Trial notes on a nanobody against UPF0102 protein NSCAC_1430

The target was UPF0102 protein NSCAC_1430 from Candidatus Nitrosacidococcus tergens, possibly a single domain of it. The binder was a nanobody, and residues are numbered sequentially along each chain.

Target sequence: MNKNMNKGIQAEQLACDYLLAYGLSLIQRNYRCPYGEIDLIMEDRDSLIFIEVRYRTHNSFGSALESITTIKQHKIITTAQHYLHKMERIDKPCRFDAIGITPKQGGNSRIIWLVNAFQLN

Starting nanobody, the first parent: QVQLQESGGGLVQAGGSLRLSCAASGSNSSSDIFGWYRQAPGKQRELVAHSRGDGQTNYADSVKGRFTISRDNAKNTVYLQMNSLKPEDTAVYYCNAIPPTLIPTNDLYWGQGTQVTVSS

The two are predicted to dock like this:
Amino acid sequence: MNKNMNKGIQAEQLACDYLLAYGLSLIQRNYRCPYGEIDLIMEDRDSLIFIEVRYRTHNSFGSALESITTIKQHKIITTAQHYLHKMERIDKPCRFDAIGITPKQGGNSRIIWLVNAFQLN
Amino acid sequence: QVQLQESGGGLVQAGGSLRLSCAASGSNSSSDIFGWYRQAPGKQRELVAHSRGDGQTNYADSVKGRFTISRDNAKNTVYLQMNSLKPEDTAVYYCNAIPPTLIPTNDLYWGQGTQVTVSS
């Protein structure tokens, strides 16, 4: 039980550090509201980026990102809208990205970064 | 693939200084983003500093003003100058390199690192 939570927390930290190295700025981690949660909220220049981090033990049937269901996407979108209203940033450009992390031998990792993984309708 | 070798760690008293080196070999670019990370016993690996190919640097809050990342592109070597060391800086220090622009899939490899121990 603790090992699985630690791997998710480690994946989120690795994703955050990876995105920081590419010039994004961290605004907040683990934002929660009654409608759902967002793993990372970051900024690239003037755009807000809401990021879902996924951890998978191996890469079967494609990318680690294929498991983001329509239900999960709606929860993330609704939570992001809650954030934008609460922080009075409703007119700020935003996008939704996903980061998939797959462990490799020797403590190494494969990272998949999908920009605009889903969009508002 | 870039291969990276860390060196320069050791035992030092609090308030002391160390300079870490990270020698890069294999296919790499002077435009690559180099980073120093550390992992203390029982803790997660964390970013300490990174240096981008355009000369921009960034530091974790816990090390700002004490640590300086620099690079010598002619030698394919990245340095971490660590001053005013504290016991909480005790960790294994790792370096890595990543491409300067986004690629959708990237593999991160970690070496053995170099141990830094700061005694009180």

No binding measurements stand behind these notes: the structures and the outcomes alike are computed predictions.

1. Annotation for the swaps I98R, N106D and D107Y, all in the binder's CDR3: predicted affinity-reducing, by a wide margin. The parent was kept. In it, I98 packed against the target's helix residues Y18 and Y22, N106 hydrogen-bonded to Y18 and paired through its backbone with I111, and D107 formed salt bridges with K104 and R110. The variant could not be placed on the target with any confidence, so its own contacts are unknown. A likely contributor was the lost negative charge at 107, which had faced two positive residues.

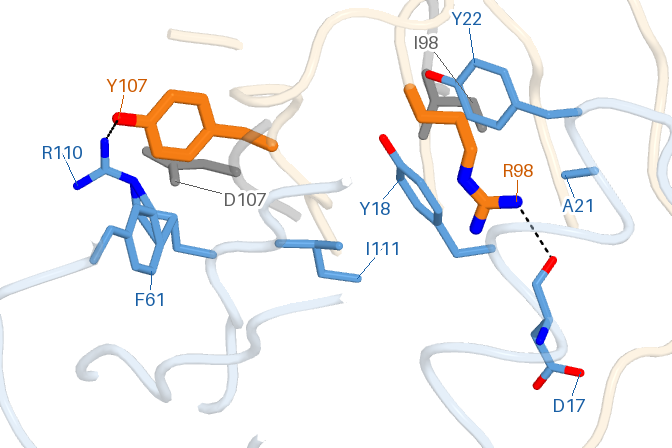
Close-up of D107Y and I98R near target residues D17, Y18, A21, Y22, F61, R110 and I111, with the old side chains gray, the new ones orange and the target's residues blue. Throughout, dashed lines are the polar contacts of just the one model drawn; some don't hold up in repeat predictions, and the text doesn't count them.

2. Outcome of the swaps R52I (CDR2), P100Y and T101F (both CDR3): predicted to destabilize the complex with the target, and strongly. The parent stayed in place. Its R52 side chain had hydrogen-bonded to the backbone of the target's Y22, while P100 and T101 had only grazed that residue. No reliable placement was predicted for the variant. Isoleucine cannot make arginine's hydrogen bond, which may have cost something, but the two bulkier CDR3 side chains arrived at the same time and the shares cannot be separated.

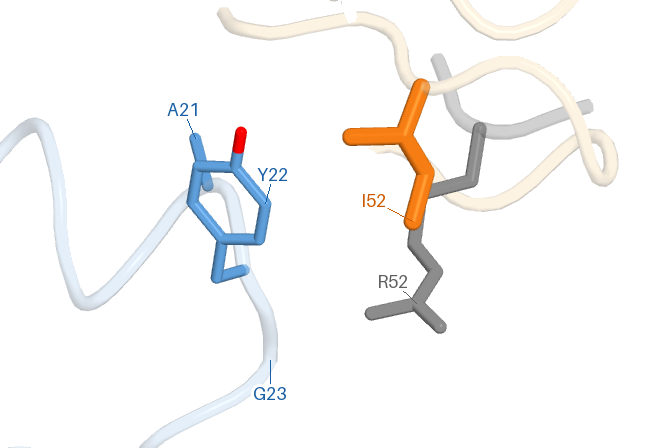
Close-up of R52I beside target residues A21, Y22 and G23.

3. When D107S and Y109Q were introduced in CDR3, the complex with the target was predicted to be weaker. The parent carried on unchanged. Its D107 had packed on K104 and R110 and bridged both by charge; S107 made only a slight contact with S109. At 109, tyrosine and glutamine both packed on the target's N108. The loss at 107 is therefore the more visible one, probably because serine carries no charge to offer the two basic residues.

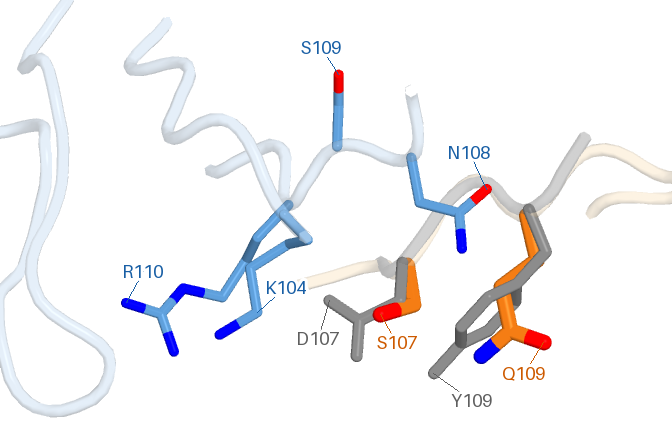
Close-up of D107S and Y109Q, with target residues K104, N108, S109 and R110.

4. The variant with I33L (CDR1) and T105I (CDR3) was computed to be a far weaker binder than the parent, which was retained. The swapped positions themselves looked sound: L33 still packed on the target's A21 and Y22, and I105 kept R110 and added I112. The losses lay elsewhere. Binder residue Q44 left Q10, L47 lost its backbone hydrogen bond to D17, and R52 lost its bond to Y22's backbone, while Y37 gained packing on D17. Those lost polar contacts may account for part of the fall, though not clearly for its size.

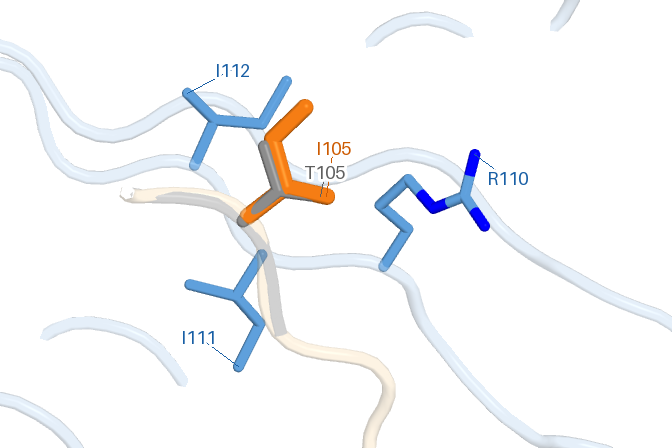
Close-up of T105I near target residues R110, I111 and I112.

5. Annotation for I98V, P100F and L108I, three CDR3 swaps: predicted affinity-reducing, again by a large margin. The parent remained. There, I98 packed on Y18 and Y22, P100 scarcely met Y22, and L108 packed on L14 and I111 while pairing through its backbone with S109. The variant had no dependable predicted placement. Every new side chain was still nonpolar, so the parent's contacts do not explain so large a drop, nor do they show which swap mattered.

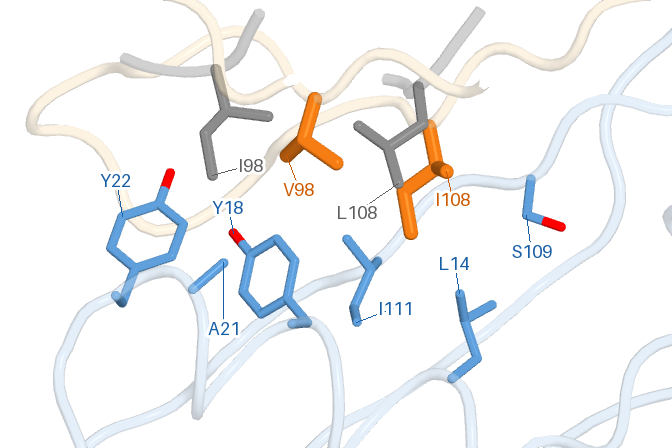
Close-up of L108I and I98V, with target residues L14, Y18, A21, Y22, S109 and I111.

6. Outcome of P100I and L102F in CDR3: predicted to destabilize the complex with the target by a large amount. The parent was not replaced. I100 brushed Y22 much as P100 had, but F102 held no lasting contact where L102 had packed on the target's W113. L47's backbone bond to D17 and D107's packing on R110 also went. N106 gained packing on Y18 and a hydrogen bond to Y22. The losses presumably outweighed these gains, perhaps because the larger phenylalanine was not accommodated beside W113.

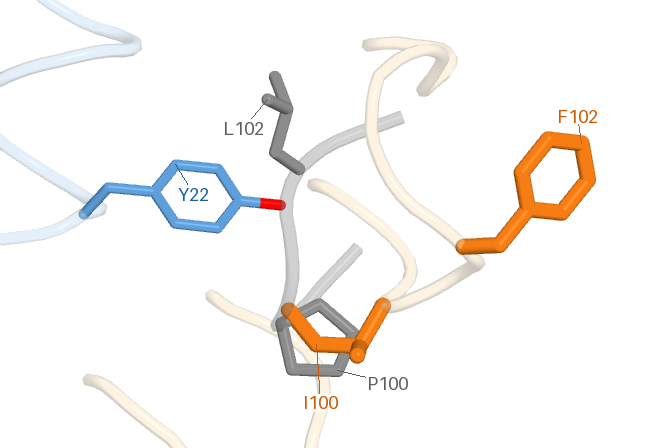
Close-up of L102F and P100I beside target residue Y22, with the old binder laid onto the new pose.

7. When R52Y (CDR2), T101L and D107K (both CDR3) were introduced, the complex with the target was predicted to be much weaker, and the parent held its place. In the parent, R52 bonded to Y22's backbone, T101 lightly touched Y22, and D107 bridged K104 and R110. The variant's placement was too uncertain to read contacts from. Lysine at 107 would set a positive charge against two others, so repulsion is a reasonable suspicion, although the other two swaps may have contributed.

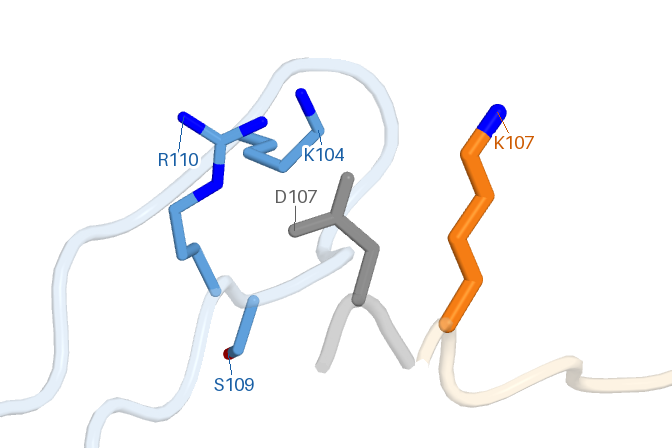
Close-up of D107K near target residues K104, S109 and R110, with the variant laid onto the earlier design's pose.

8. The variant with P104W and L108N in CDR3 was modelled as a far weaker binder than the parent, which went forward unaltered. P104 had paired backbone to backbone with the target's W113. L108 had packed on L14 and I111 and paired in the same way with S109. No trustworthy placement emerged for the variant. Polar asparagine is a poor substitute for leucine against two greasy residues, which may explain some of the loss; the effect of tryptophan at 104 cannot be told apart from it.

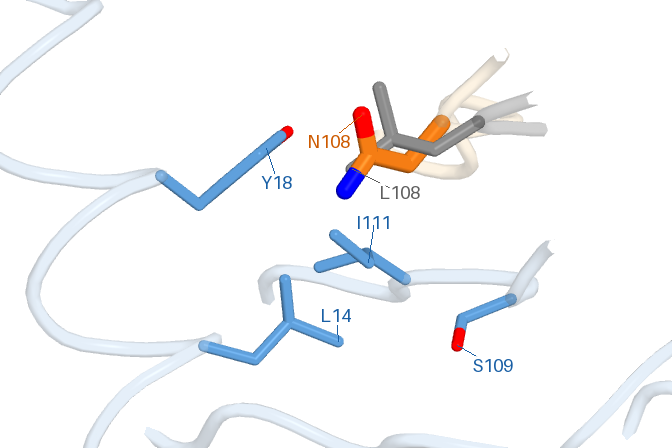
Close-up of L108N, with target residues L14, Y18, S109 and I111.

9. Annotation for G53I (CDR2) and P99E (CDR3): predicted affinity-enhancing. This variant became the new parent. Position 53 had no steady contact before or after, and E99 gave up the backbone hydrogen bond that P99 had made to Y22. The gains were elsewhere: D32 hydrogen-bonded to Y22, Y37 packed on D17, and N106 packed on Y18. Against that, Q44 lost Q10 and L47 lost D17. The contacts at the swapped positions do not explain the improvement, and neither swap can claim it alone.

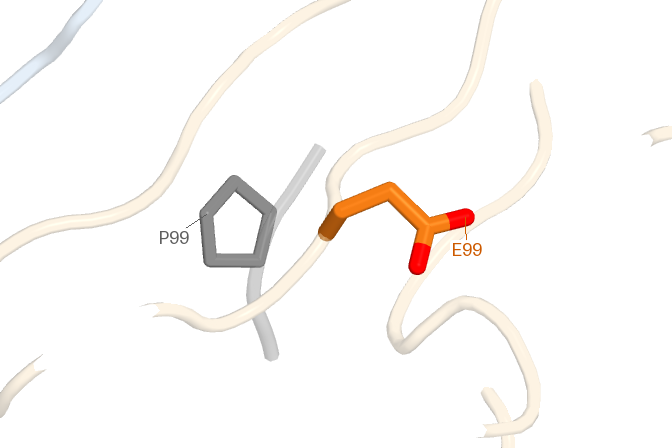
Close-up of P99E, with the old binder laid onto the new pose and no target residue close enough to be drawn.

10. Outcome of R52I (CDR2), D107S and Y109S (both CDR3): predicted to destabilize the complex with the target, by a wide margin. The parent from trial 9 was kept. In it, R52 made only passing contact with A21, Y22 and G23, D107 bridged K104 and R110, and Y109 packed on K104 and N108. The variant settled into no convincing position. Removing the charge at 107 and the aromatic ring at 109 together probably weakened the hold on this strand region, but their shares are unknown.

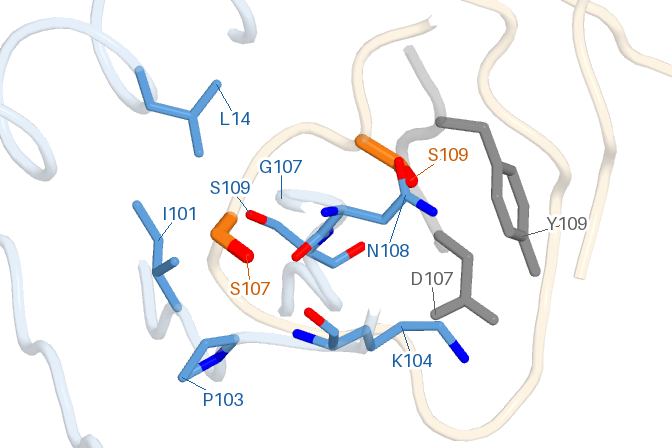
Close-up of D107S and Y109S near target residues L14, I101, P103, K104, G107, N108 and S109, with the variant laid onto the earlier design's pose.

11. When I98Y and L108V were introduced in CDR3, the complex with the target was predicted to be weaker, and the parent stood. Y98 kept I98's packing on Y18 and Y22 and added A21. V108 kept its backbone pairing with S109 and its packing on I111, but lost L14, as might be expected of a shorter side chain. With one contact gained and one lost, the interface does not explain why the balance was unfavorable.

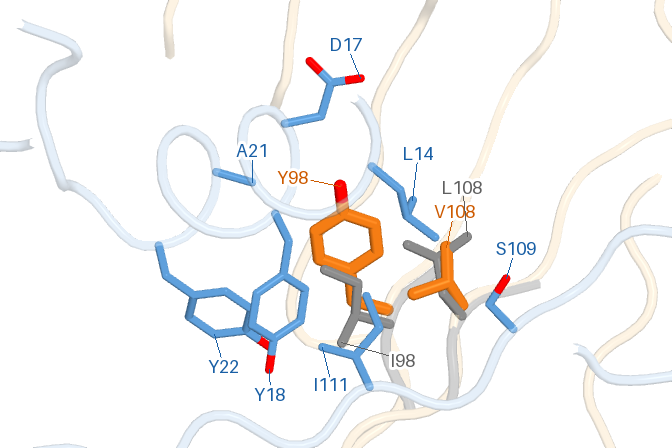
Close-up of L108V and I98Y, with target residues L14, D17, Y18, A21, Y22, S109 and I111.

12. The variant with I98Y, N106T and L108V, all in CDR3, was predicted to be a stronger binder than the parent, and it took over as parent. Y98 and V108 made the same contacts as in trial 11. T106 kept N106's packing on Y18 and backbone pairing with I111 but lost the hydrogen bonds to Y18 and Y22. Since N106T was the only difference from trial 11, it turned a predicted loss into a gain in this setting. The contacts do not show how; threonine's less polar side chain may simply sit better against Y18.

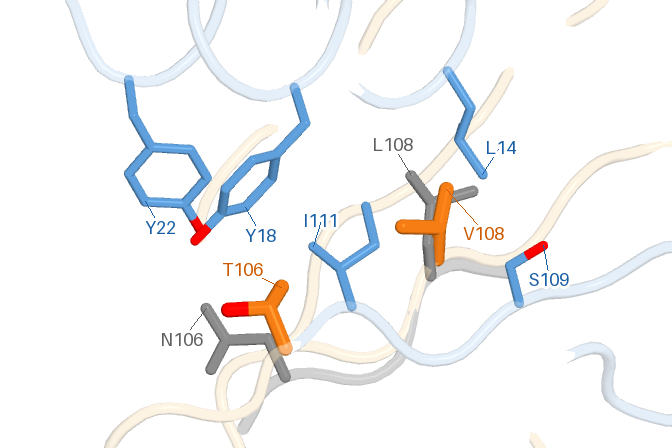
Close-up of N106T and L108V beside target residues L14, Y18, Y22, S109 and I111.

13. Annotation for I33P (CDR1) and T105Q (CDR3): predicted affinity-reducing. The trial 12 parent was retained. P33 still packed on A21 but no longer on Y22, where I33 had reached both. Q105 kept T105's packing on R110 and added I112. Elsewhere D32 lost its hydrogen bond to Y22, and Y109 lost K104. The weakened hold on Y22 is the likeliest reason, proline being a smaller nonpolar group than isoleucine.

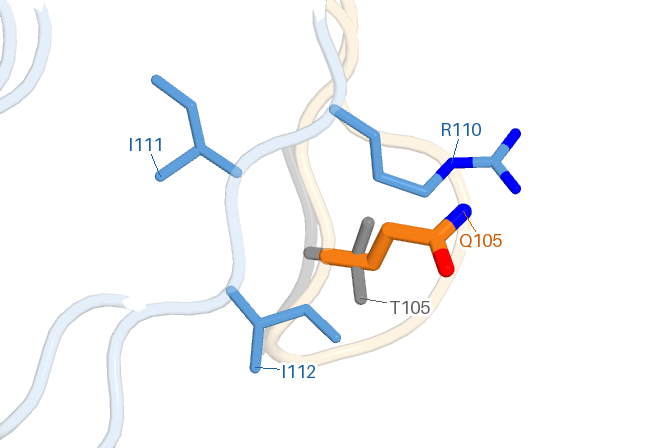
Close-up of T105Q near target residues R110, I111 and I112.

14. Outcome of D32V (CDR1) and V108S (CDR3): predicted to destabilize the complex with the target. The parent was left as it was. V32 had no steady contact, since valine cannot replace the hydrogen bond D32 made to Y22. S108 kept the backbone pairing with S109 but exchanged packing on I111 for packing on S109. I33 lost A21, and both D107 and Y109 lost packing on K104. New contacts from H50 to L20 and from I53 to A21 and Y22 did not make up the difference.

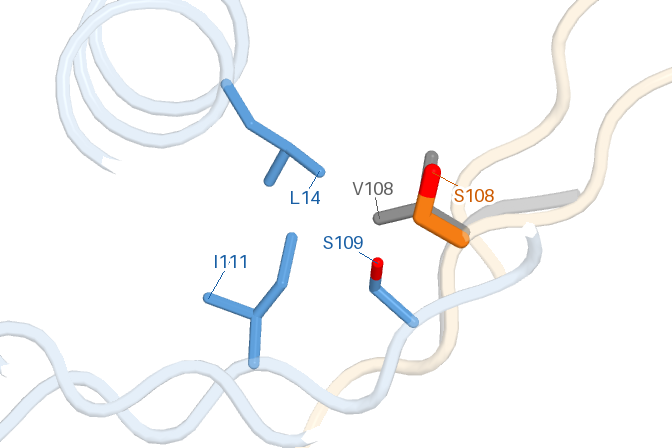
Close-up of V108S, with target residues L14, S109 and I111.

15. When I33L (CDR1), P104G and T105I (both CDR3) were introduced, the complex with the target was predicted to be weaker; the parent was kept. L33 packed on A21 alone, without Y22. G104 preserved the backbone pairing with W113, and I105 packed on R110 as T105 had. Y98 lost A21 and Y22, and Y109 lost K104, while Y37 and H50 gained contacts with D17. The reduced nonpolar and aromatic packing on the helix may be the reason.

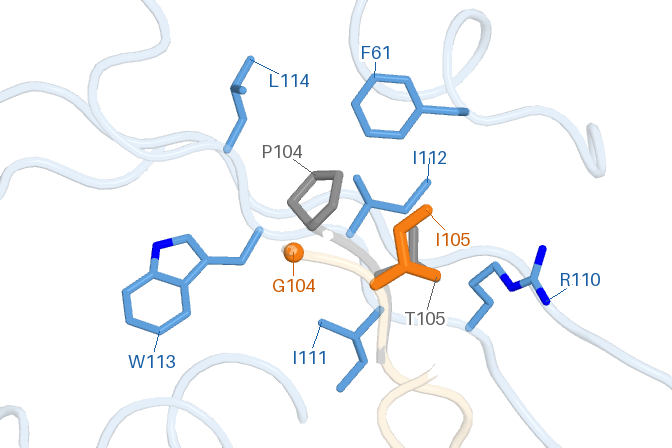
Close-up of P104G and T105I beside target residues F61, R110, I111, I112, W113 and L114.

16. The variant with P104F, D107Q and V108L in CDR3 was computed to be a weaker binder than the parent, which remained in use. F104 kept the backbone pairing with W113 and added packing on L114. L108 regained L14 while holding S109 and I111. Q107, however, packed only on R110, and both of D107's salt bridges were gone. Y98 gained I111 and Y109 lost K104. Uncharged glutamine probably cost more than the extra packing returned.

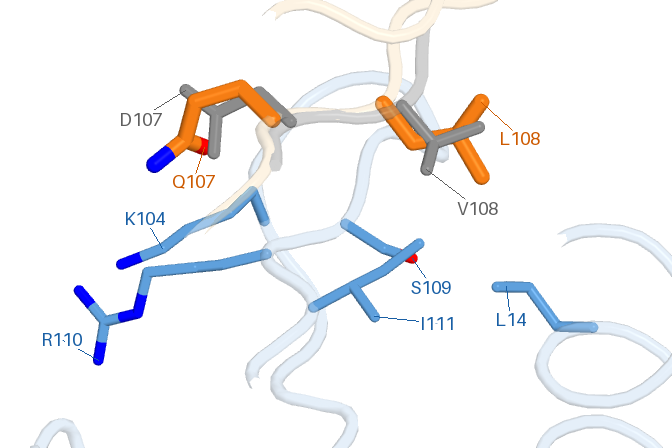
Close-up of V108L and D107Q near target residues L14, K104, S109, R110 and I111.

17. Annotation for I33L (CDR1), P100F and Y109T (both CDR3): predicted affinity-reducing, by a large margin. The parent was not displaced. F100 packed on Y18 and Y22, where P100 had scarcely touched Y22. But L33 only skimmed A21, T109 kept N108 without K104, and Y98 lost Y22. Y37, L47 and H50 all gained contacts with D17. The new phenylalanine may have taken the place of Y98 against Y22, though the three swaps cannot be separated.

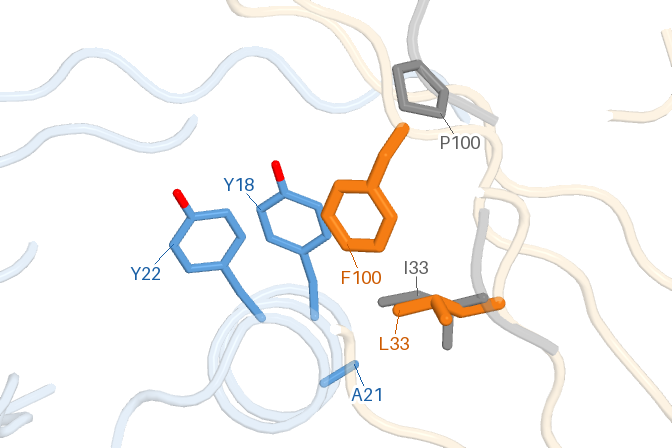
Close-up of I33L and P100F, with target residues Y18, A21 and Y22.

18. Outcome of R52T (CDR2), L102G and T105I (both CDR3): predicted to leave the complex with the target essentially unchanged, so the parent was kept. T52 packed on A21, where R52 had made only slight contacts. Position 102 had no steady contact with either residue, and I105 added F61 to R110. Y37, H50 and I53 gained contacts with D17, L20 and A21 in turn, while D32 lost Y22 and Y98 lost A21 and Y22. Gains and losses appear to have roughly cancelled.

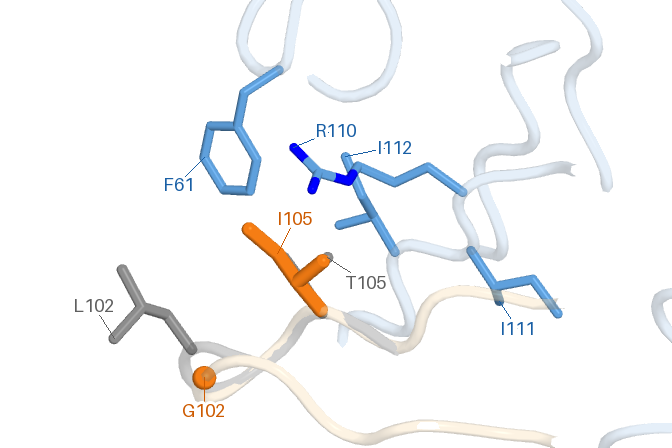
Close-up of T105I and L102G near target residues F61, R110, I111 and I112.

The best design overall was therefore the one from trial 12, predicted to bind far better than the starting nanobody. It carries G53I, I98Y, P99E, N106T and L108V.

Final design: QVQLQESGGGLVQAGGSLRLSCAASGSNSSSDIFGWYRQAPGKQRELVAHSRIDGQTNYADSVKGRFTISRDNAKNTVYLQMNSLKPEDTAVYYCNAYEPTLIPTTDVYWGQGTQVTVSS

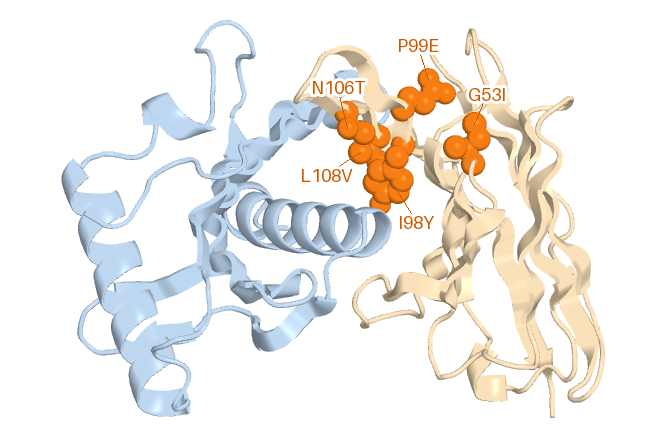
The whole final complex, with the target pale blue, the binder pale orange and the side chains that differ from the start shown as orange spheres.

What this target wants, as far as the predictions go, is a binder that meets two surfaces: a helix presenting D17, Y18, A21 and Y22, and a strand running from K104 to W113.

On the strand side, the predictions favor an acid at binder position 107, facing K104 and R110. Tyrosine, serine, lysine and glutamine there all came with weaker predicted binding, though always alongside other swaps. Tyrosine at 109 is also worth keeping, since glutamine, serine and threonine each appeared only in weaker variants. Position 108 wants a nonpolar side chain against I111: leucine served the start and valine the best design, while polar asparagine and serine appeared only in losing combinations. The backbone pairings at 104, 106 and 108 deserve protection, but keeping them was not enough by itself.

On the helix side, the predictions favor isoleucine at 33, an acid at 32 to bond with Y22, and an aromatic tyrosine at 98. That tyrosine's value depended on its company: with valine at 108, it was favorable only once threonine stood at 106. This is the clearest single-swap lesson here. The benefit of I53 and E99 was seen only for the pair, and their contacts do not explain it.

Positions 52, 102 and 105 looked more forgiving, at least when changed together to threonine, glycine and isoleucine. The things to avoid are losing or reversing the charge at 107, and, more tentatively, placing bulky side chains at 100 and 101.